The binder, an antibody Fv, covered a patch of β-strands, an adjoining loop and one side of a helix on an integrase DNA-binding domain-containing protein from Bacillota. The patch is rich in lysine and arginine, with aliphatic and aromatic side chains among them.

Target: MISKRRDDKCRVLQQGEWQEPSGRYRYKYTDSLGKRKILYSWRLKEADKMPEGKRADLSLREKERKVQSLQMQGITGSNI

Starting design: VH: EVQLLESGGGLEQPGGSLRLSCVVSGFSISNSWMNWVRQAPGKGLEWVAIISANGGKTYHADSVKGRFTISRDDSKNTLFLQMNNLRAEDTAVYYCTTSDYDDEYATFDFWGQGTLVTVSS VL: DIVMTQSPLSLPVSPGEPASISCRSTQSLESKNLDHLDWYLQKPGQSPQLLIYLVLNQLSGVPDRFSGSGSGTYFTLKISRVEAEDFGVYYCVQLLRRPFTFGQGTKLEIK

In silico complex, binder last:
């Protein structure tokens, strides 16, 4: 029964990524201190457009790279 | 481009009234929670009031409760603050802001340039 | 009401130096694995602008030199290398429960 999750544009979501019914994306992970964290964005990829009326924001995957870069600086964490 | 433009500020006497407006362009406010936030000259930020996207719920800070009323007219894409029984401590720049408010979190996303309200005898 | 306390209130720095601003709340800001703490910048003569929401969510157009951290009741905004455009007043705010409350502000200014 395991199938790949896809967003509303039929793109495959990576481990820890979800799209909410509203169209908003989230990313859940465990930080280097073992604490669960959540990132949000209305965009999955840097090239995606912001929905009308939403503030400018980094794409979800840009935020993921920043968090992963911080973990790589001294502590390796794991995703959900 | 999203823009918020406040108006209606000015000089008023204690006990007087003013009505602030915030005209929004670049999107429909019908799905946004809307706020007023104020800043007394040389001071920090203070949340004043919020109104739900459907207009059915309003909340006011205790310092203005019973004197100020937040409202909206979605057909004009406009937020209002009716300010009655003004006091000197209401002197501030008043900002309107939007919120992407839901069950998960809230933010103050877009801000206007502010309108100055001065209350003095 | 949740009281937000910022430190320092005035932070003189030279361009190129790091800066660190702390924010403490009288109650935990955590709910359902989220810490409801935002950072705003008010540049001289401007309206406040959102920089980071929910501690970690940085907006586009905010340089990579900015980072947020913390959880529960203690939070930090760091600028790894201050630039001329970074000067202004930084506010933390809790948006967990009404009334929403701001810290006093930290004025980042040229040394």
């Amino acid at each position: 029964m395991i199938s790949k999750r896809r967003d509303d544009k039929c793109r495959v979501l990576q481990q820890g990524e979800w799209q909410e019914p509203s169209g908003r994306y989230r990313y859940k992970y465990t930080d280097s201190l073992g604490k669960r964290k959540i990132l949000y964005s209305w965009r999955l990829k840097e090239a995606d457009k912001m929905p009308e009326g939403k503030r400018a924001d980094l794409s979800l995957r840009e935020k993921e790279r920043k968090v992963q870069s911080l973990q790589m600086q001294g502590i390796t964490g794991s995703n959900i | 481009e999203v823009q918020l433009l406040e108006s209606g500020g000015g000089l008023e006497q204690p006990g007087g009234s003013l009505r602030l407006s915030c005209v929004v362009s670049g999107f429909s406010i019908s799905n946004s929670w809307m706020n007023w936030v104020r800043q007394a000259p040389g001071k920090g930020l203070e949340w004043v009031a919020i109104i739900s996207a459907n207009g059915g719920k309003t909340y006011h800070a205790d310092s203005v409760k019973g004197r100020f009323t937040i409202s909206r007219d979605d057909s004009k894409n406009t937020l209002f603050l009716q300010m009655n029984n003004l006091r000197a401590e209401d002197t501030a720049v008043y900002y309107c802001t939007t919120s992407d408010y839901d069950d998960e979190y809230a933010t103050f996303d877009f801000w206007g340039q502010g309108t100055l309200v001065t209350v003095s005898s | 009401d949740i009281v937000m306390t910022q430190s320092p209130l005035s932070l003189p720095v030279s361009p190129g130096e790091p800066a660190s601003i702390s924010c403490r709340s009288t109650q935990s800001l955590e709910s359902k694995n989220l810490d409801h703490l935002d950072w705003y910048l008010q540049k001289p003569g401007q309206s406040p602008q959102l920089l980071i929401y929910l501690v970690l969510n940085q907006l586009s157009g905010v340089p990579d030199r900015f980072s947020g951290s913390g959880s529960g009741t203690y939070f930090t905004l760091k600028i790894s290398r201050v630039e001329a455009e970074d000067f202004g007043v930084y506010y933390c705010v809790q948006l967990l429960r009404r009334p929403f409350t701001f810290g006093q502000g930290t004025k980042l200014e040229i040394k």

All structures and outcomes below were computed, so they are plausible predictions that no experiment has checked. Numbering is sequential along each chain, not an antibody scheme.

## Variant 1: light-chain Leu56

Light-chain p.Leu56Arg replaced a leucine resting on target Lys37 and Leu39. In the modelled complex, this variant bound far less favorably than the start, which remained the working design. No reliable pose emerged. A positive charge beside target Lys37 was probably a poor substitute for compact nonpolar packing.

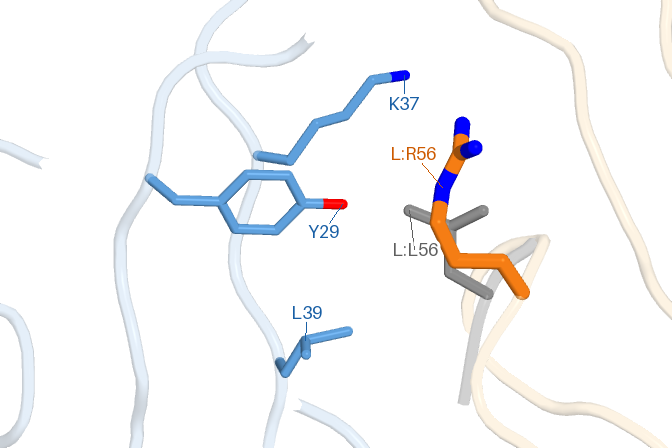
Light-chain p.Leu56Arg overlaid on the earlier pose, with the old side chain gray, the new one orange, and target Tyr29, Lys37 and Leu39 blue. Here and below, any dashes link polar atoms that lie close in one sampled model; the text follows the consensus of the predictions, so the two can differ.

## Variant 2: light-chain Tyr53

Light-chain p.Tyr53Asn removed a framework tyrosine that lay against target Arg55 and Asp57 and hydrogen-bonded to Asp57, Lys63 and the Tyr40 backbone. The predicted verdict was much worse binding, with no dependable placement. Asparagine can form hydrogen bonds, but was likely too short to bridge these partners.

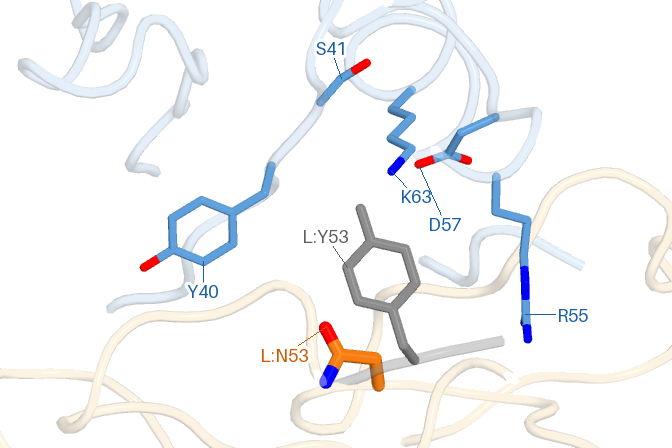
Light-chain p.Tyr53Asn with target Tyr40, Arg55, Asp57 and Lys63.

## Variant 3: heavy-chain Asp100

Heavy-chain p.Asp100Trp replaced a CDR-H3 aspartate that formed a salt bridge with target Lys54 and a hydrogen bond with Trp42. Following this change, the complex showed severely impaired predicted binding. Its geometry was uncertain, but lost charge pairing and added bulk were both plausible causes.

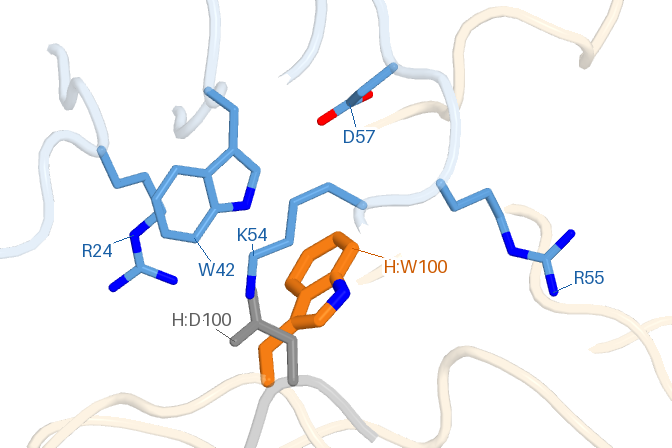
Heavy-chain p.Asp100Trp with target Trp42, Lys54 and Arg55.

## Variant 4: CDR-H3, L1 and L2

Heavy-chain p.Thr107Gln came with light-chain p.Glu30Lys and p.Leu56Tyr. The threonine had grazed target Arg55, the glutamate had no consistent partner, and the leucine touched target Lys37 and Leu39. Versus the working design, this was predicted to be a much weaker binder. It could not be placed reliably, and no single change could be blamed.

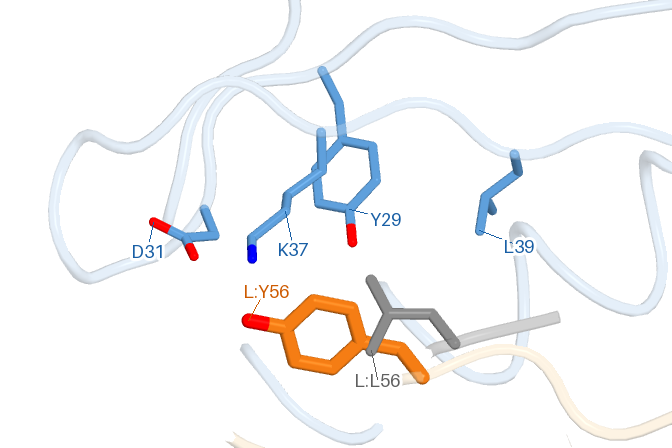
Light-chain p.Leu56Tyr overlaid on the earlier pose, near target Lys37 and Leu39.

## Variant 5: CDR-H3 and L2

Heavy-chain p.Phe110Gly removed a ring lying on target Lys54 and Arg55. Alongside it, light-chain p.Leu56Asp altered the contact with target Lys37 and Leu39, and light-chain p.Ser60Ala replaced a serine that touched target Asp57 and Leu58 and hydrogen-bonded to the Asp57 backbone. Relative to the working design, computed binding deteriorated sharply, leaving no clear pose. Losses of packing and hydrogen bonding may have compounded.

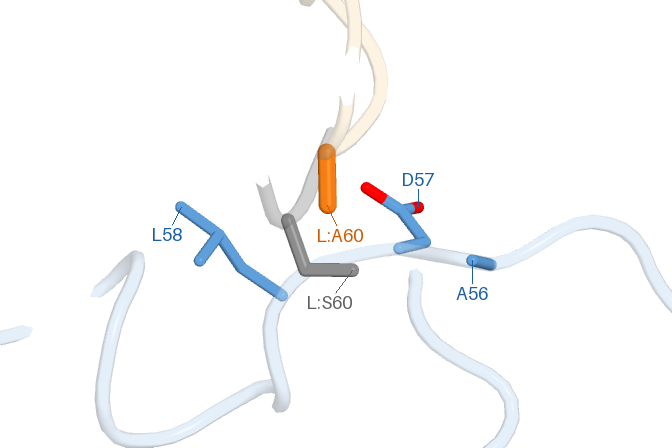
Light-chain p.Ser60Ala with target Ala56, Asp57 and Leu58.

## Variant 6: CDR-H3 and the light-chain framework

Heavy-chain p.Glu104Thr and p.Tyr105Pro accompanied a repeat of light-chain p.Tyr53Asn. The glutamate had only brushed target Arg24 and Tyr40, whereas heavy-chain Tyr105 packed against both and hydrogen-bonded to Arg24. With these applied, expected binding was greatly reduced and the pose unresolved. The light-chain change had been very costly alone, so the others could not be judged.

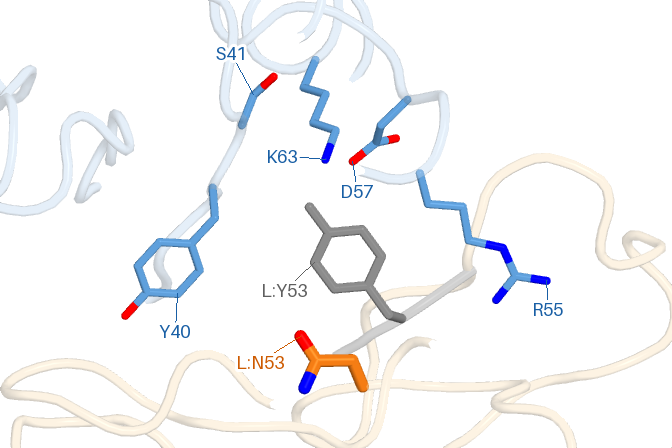
Light-chain p.Tyr53Asn amid target Tyr40, Arg55, Asp57 and Lys63.

## Variant 7: light-chain Glu30

Light-chain p.Glu30Gly removed a CDR-L1 side chain with no lasting target contact. The variant was modelled as binding far less favorably than the working design, with no trustworthy pose. The starting contacts did not explain this. Glycine may have loosened the loop, or the lost charge may have weakened attraction to nearby target Lys35.

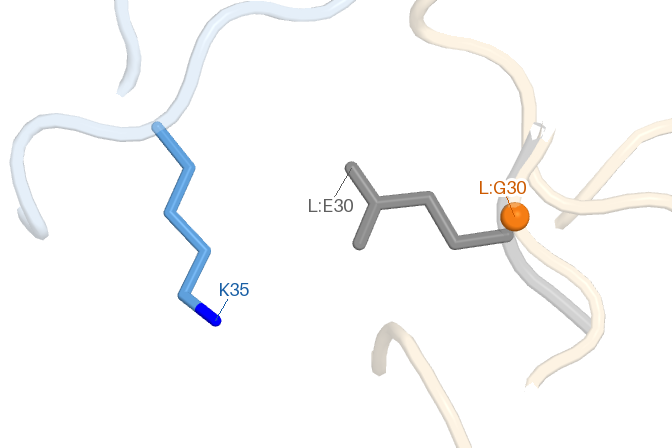
Light-chain p.Glu30Gly with target Lys35.

## Variant 8: light-chain Asn57

Light-chain p.Asn57Gln lengthened a CDR-L2 amide that touched target Leu39 and hydrogen-bonded to Lys63 and the Tyr40 backbone. The computed verdict was improved binding, and this became the working design.

Glutamine kept those contacts and added a hydrogen bond to the target Ile38 backbone. Its extra methylene probably let the amide engage the strand at both residues. This apparently outweighed losing the contact of light-chain Leu56 with target Lys37 and the backbone hydrogen bond of light-chain Phe66 with target Lys66.

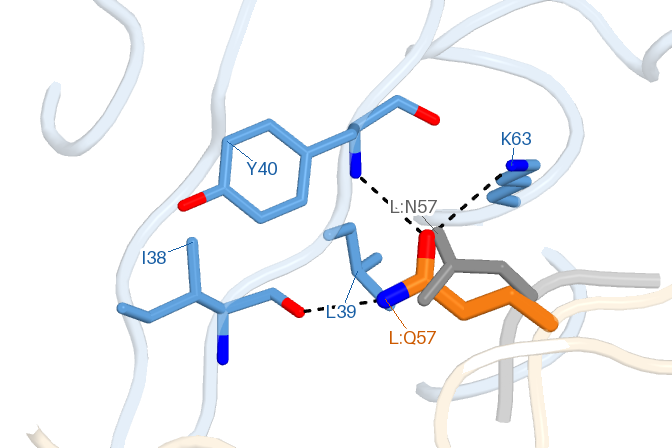
Light-chain p.Asn57Gln with target Ile38, Leu39, Tyr40 and Lys63.

## Variant 9: light-chain Leu34

Light-chain p.Leu34His replaced a leucine sitting on target Ile38 and Tyr40. Following the change, the complex showed improved predicted binding, and histidine was carried forward.

The ring preserved both contacts and hydrogen-bonded to target Tyr40, plausibly suiting that partly polar residue. Elsewhere, heavy-chain Glu104 and Tyr105 gained packing with target Tyr40 and Arg55, respectively, and light-chain Asn33 bonded to the target Arg36 backbone. Heavy-chain Asp100 lost its salt bridge to target Lys54, and light-chain Leu59 left target Asp57.

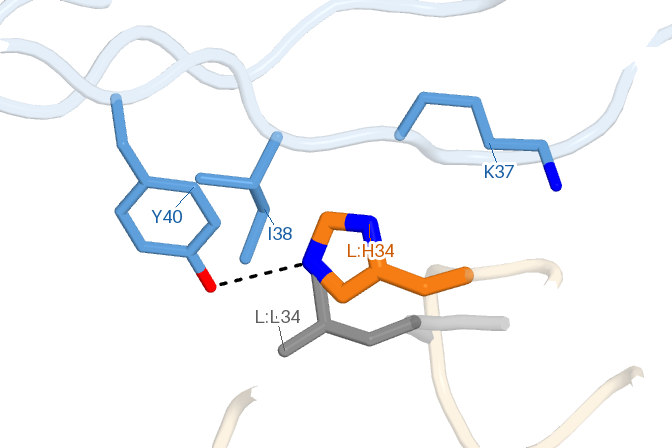
Light-chain p.Leu34His with target Lys37, Ile38 and Tyr40.

## Variant 10: CDR-H1, H3 and L2

Heavy-chain p.Gly26Ala and p.Tyr105Ile were combined with light-chain p.Leu54Trp. The glycine had skimmed target Glu52, and the leucine touched target Tyr40. The tyrosine lay against target Tyr40 and Arg55 and hydrogen-bonded to Arg24 and Arg55. Against the working design, this was predicted to be a far weaker binder, without a settled pose. Lost hydrogen bonds or crowding around target Tyr40 could have contributed.

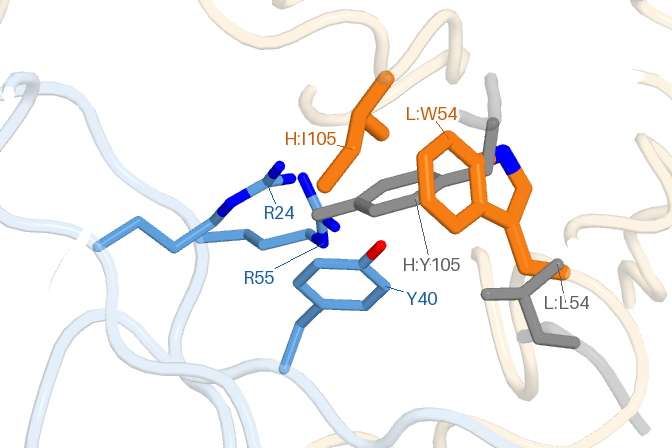
Heavy-chain p.Tyr105Ile and light-chain p.Leu54Trp with target Arg24, Tyr40 and Arg55.

## Variant 11: polar residues in CDR-H3 and L2

Heavy-chain p.Asp100Asn and p.Tyr105Asp came with light-chain p.Gln57Ile. By then the aspartate paired with target Arg55, the tyrosine engaged target Arg24, Tyr40 and Arg55, and the glutamine bonded to the target strand and Lys63. Relative to the working design, modelled binding deteriorated greatly. No new contacts could be assigned, but isoleucine's inability to form side-chain hydrogen bonds was one of several possible causes.

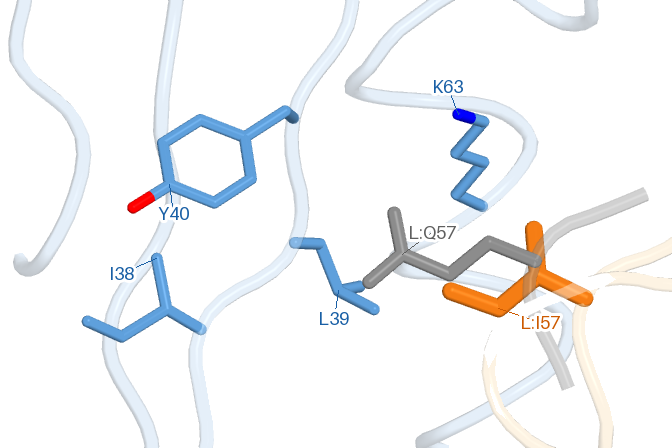
Light-chain p.Gln57Ile with target Ile38, Leu39, Tyr40 and Lys63.

## Variant 12: heavy-chain Glu104, light-chain Asn33 and Leu59

Heavy-chain p.Glu104Tyr replaced a glutamate that now formed a salt bridge with target Arg26 and a hydrogen bond with Tyr40. Light-chain p.Asn33Asp altered a contact with target Arg36 and Ile38, and light-chain p.Leu59Ala shortened a side chain touching target Ala56. With these applied, binding was expected to fall steeply, and the placement was unreliable. Losing the salt bridge may have mattered, though no change was isolated.

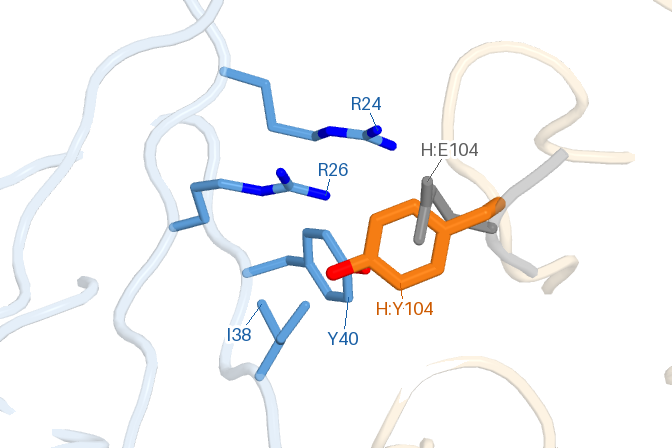
Heavy-chain p.Glu104Tyr overlaid on the earlier pose, near target Arg24, Arg26 and Tyr40.

## Variant 13: CDR-H3 and L1

Heavy-chain p.Ala106Leu joined light-chain p.Asn33Tyr and p.His34Val. The alanine had no regular partner. The asparagine touched target Arg36 and Ile38 and bonded to the Arg36 backbone, while the histidine touched target Ile38 and bonded to Tyr40. The variant was modelled as binding more favorably than the working design, and all three changes were kept.

Light-chain Tyr33 spread across target Lys28, Arg36, Lys37 and Ile38, and its backbone hydrogen-bonded to that of Ile38. Light-chain Val34 made only glancing contact, and heavy-chain Leu106 nothing persistent. Heavy-chain Asp100 switched from target Arg55 back to Lys54, and heavy-chain Thr107 bonded to target Arg55. Heavy-chain Glu104 and Tyr105 lost their hydrogen bonds to target Tyr40 and Arg55, respectively. Aromatic rings pack well along lysine and arginine side chains, which may have helped, but the gain belonged to the combination.

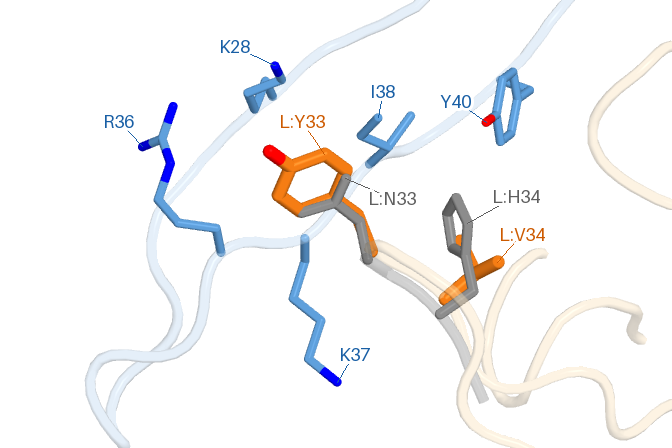
Light-chain p.Asn33Tyr and p.His34Val with target Lys28, Arg36, Lys37, Ile38 and Tyr40.

## Variant 14: light-chain Gln58

Light-chain p.Gln58Leu removed an amide hydrogen-bonded to target Lys66. The predicted verdict was much worse binding. Leucine scarcely reached target Asp57, Leu58 and Lys63. Light-chain Tyr33 and Ser60 also lost their bonds to the target backbone, and light-chain Leu59 left target Ala56, suggesting that the lysine contact helped seat the whole chain.

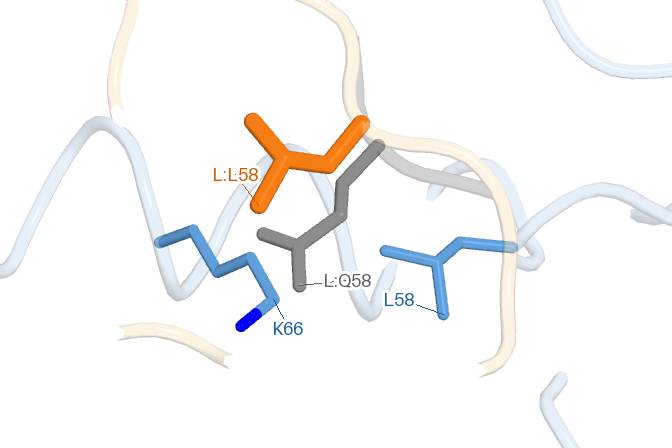
Light-chain p.Gln58Leu with target Leu58 and Lys66.

## Variant 15: light-chain Leu59

Light-chain p.Leu59Tyr enlarged the residue resting on target Ala56. Afterward, the complex showed badly impaired computed binding. Tyrosine touched both target Ala56 and Asp57, but light-chain Ser60 lost its packing and hydrogen bond with Asp57. The ring probably gained its contact at its neighbor's expense.

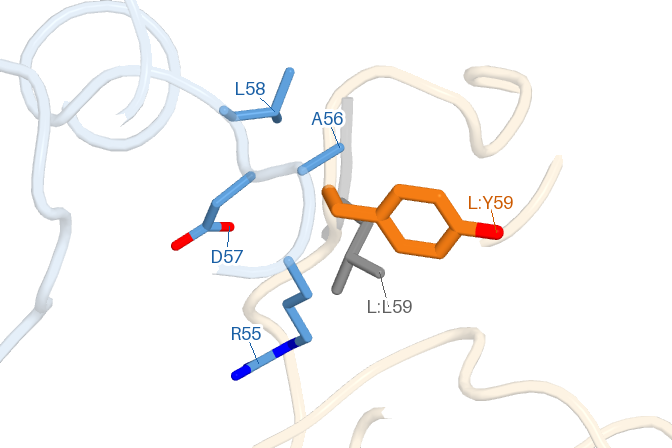
Light-chain p.Leu59Tyr with target Ala56, Asp57 and Leu58.

## Variant 16: light-chain Tyr33

Light-chain p.Tyr33Phe removed the hydroxyl from the ring covering target Lys28, Arg36, Lys37 and Ile38. Versus the working design, this was predicted to be about as good a binder, and tyrosine stayed. Phenylalanine retained the packing and the backbone hydrogen bond, so the hydroxyl appeared dispensable.

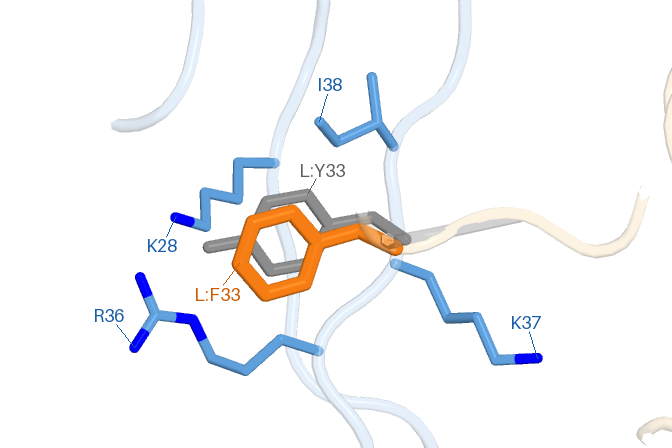
Light-chain p.Tyr33Phe with target Lys28, Arg36, Lys37 and Ile38.

## What the predictions favored

The best design was variant 13, with far better predicted binding than the start and a confidently modelled interface. Relative to the start, it carried heavy-chain p.Ala106Leu and light-chain p.Asn33Tyr, p.Leu34Val and p.Asn57Gln.

Final design: VH: EVQLLESGGGLEQPGGSLRLSCVVSGFSISNSWMNWVRQAPGKGLEWVAIISANGGKTYHADSVKGRFTISRDDSKNTLFLQMNNLRAEDTAVYYCTTSDYDDEYLTFDFWGQGTLVTVSS VL: DIVMTQSPLSLPVSPGEPASISCRSTQSLESKYVDHLDWYLQKPGQSPQLLIYLVLQQLSGVPDRFSGSGSGTYFTLKISRVEAEDFGVYYCVQLLRRPFTFGQGTKLEIK

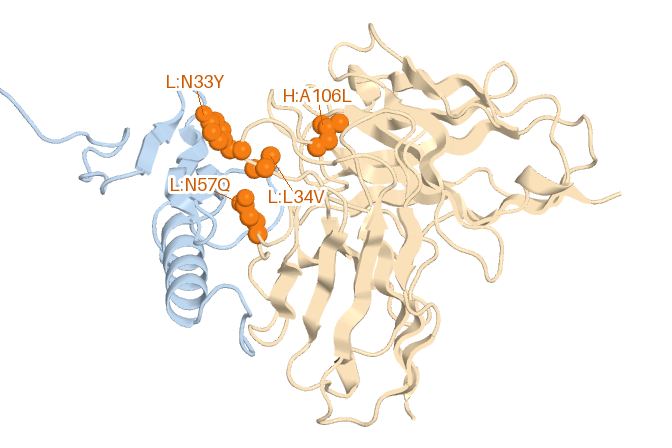
The final complex, with the target pale blue, the binder pale orange and side chains differing from the start as orange spheres.

Along the target strand bearing Ile38 and Tyr40, the predictions favored hydrogen bonds to the backbone, supplied by light-chain Tyr53, Gln57 and the main chain of an aromatic residue at 33. Toward the helix and loop, they favored light-chain Gln58 for target Lys66, with light-chain Leu59 leaving room for Ser60. The best model also paired heavy-chain Asp100, Asp102 and Asp109 with target Lys54, Arg24 and Arg55, while heavy-chain Tyr105 and Phe110 supplied aromatic packing.

The predictions argued against shortening light-chain Tyr53, making light-chain Gln58 nonpolar, or putting large rings at heavy-chain 100 or light-chain 59. Every variant that replaced light-chain Leu56 or Glu30 also fared poorly, and that glutamate eventually paired with target Lys35. On this basic surface, the predictions favored keeping nearby acidic side chains, even one that first looked idle.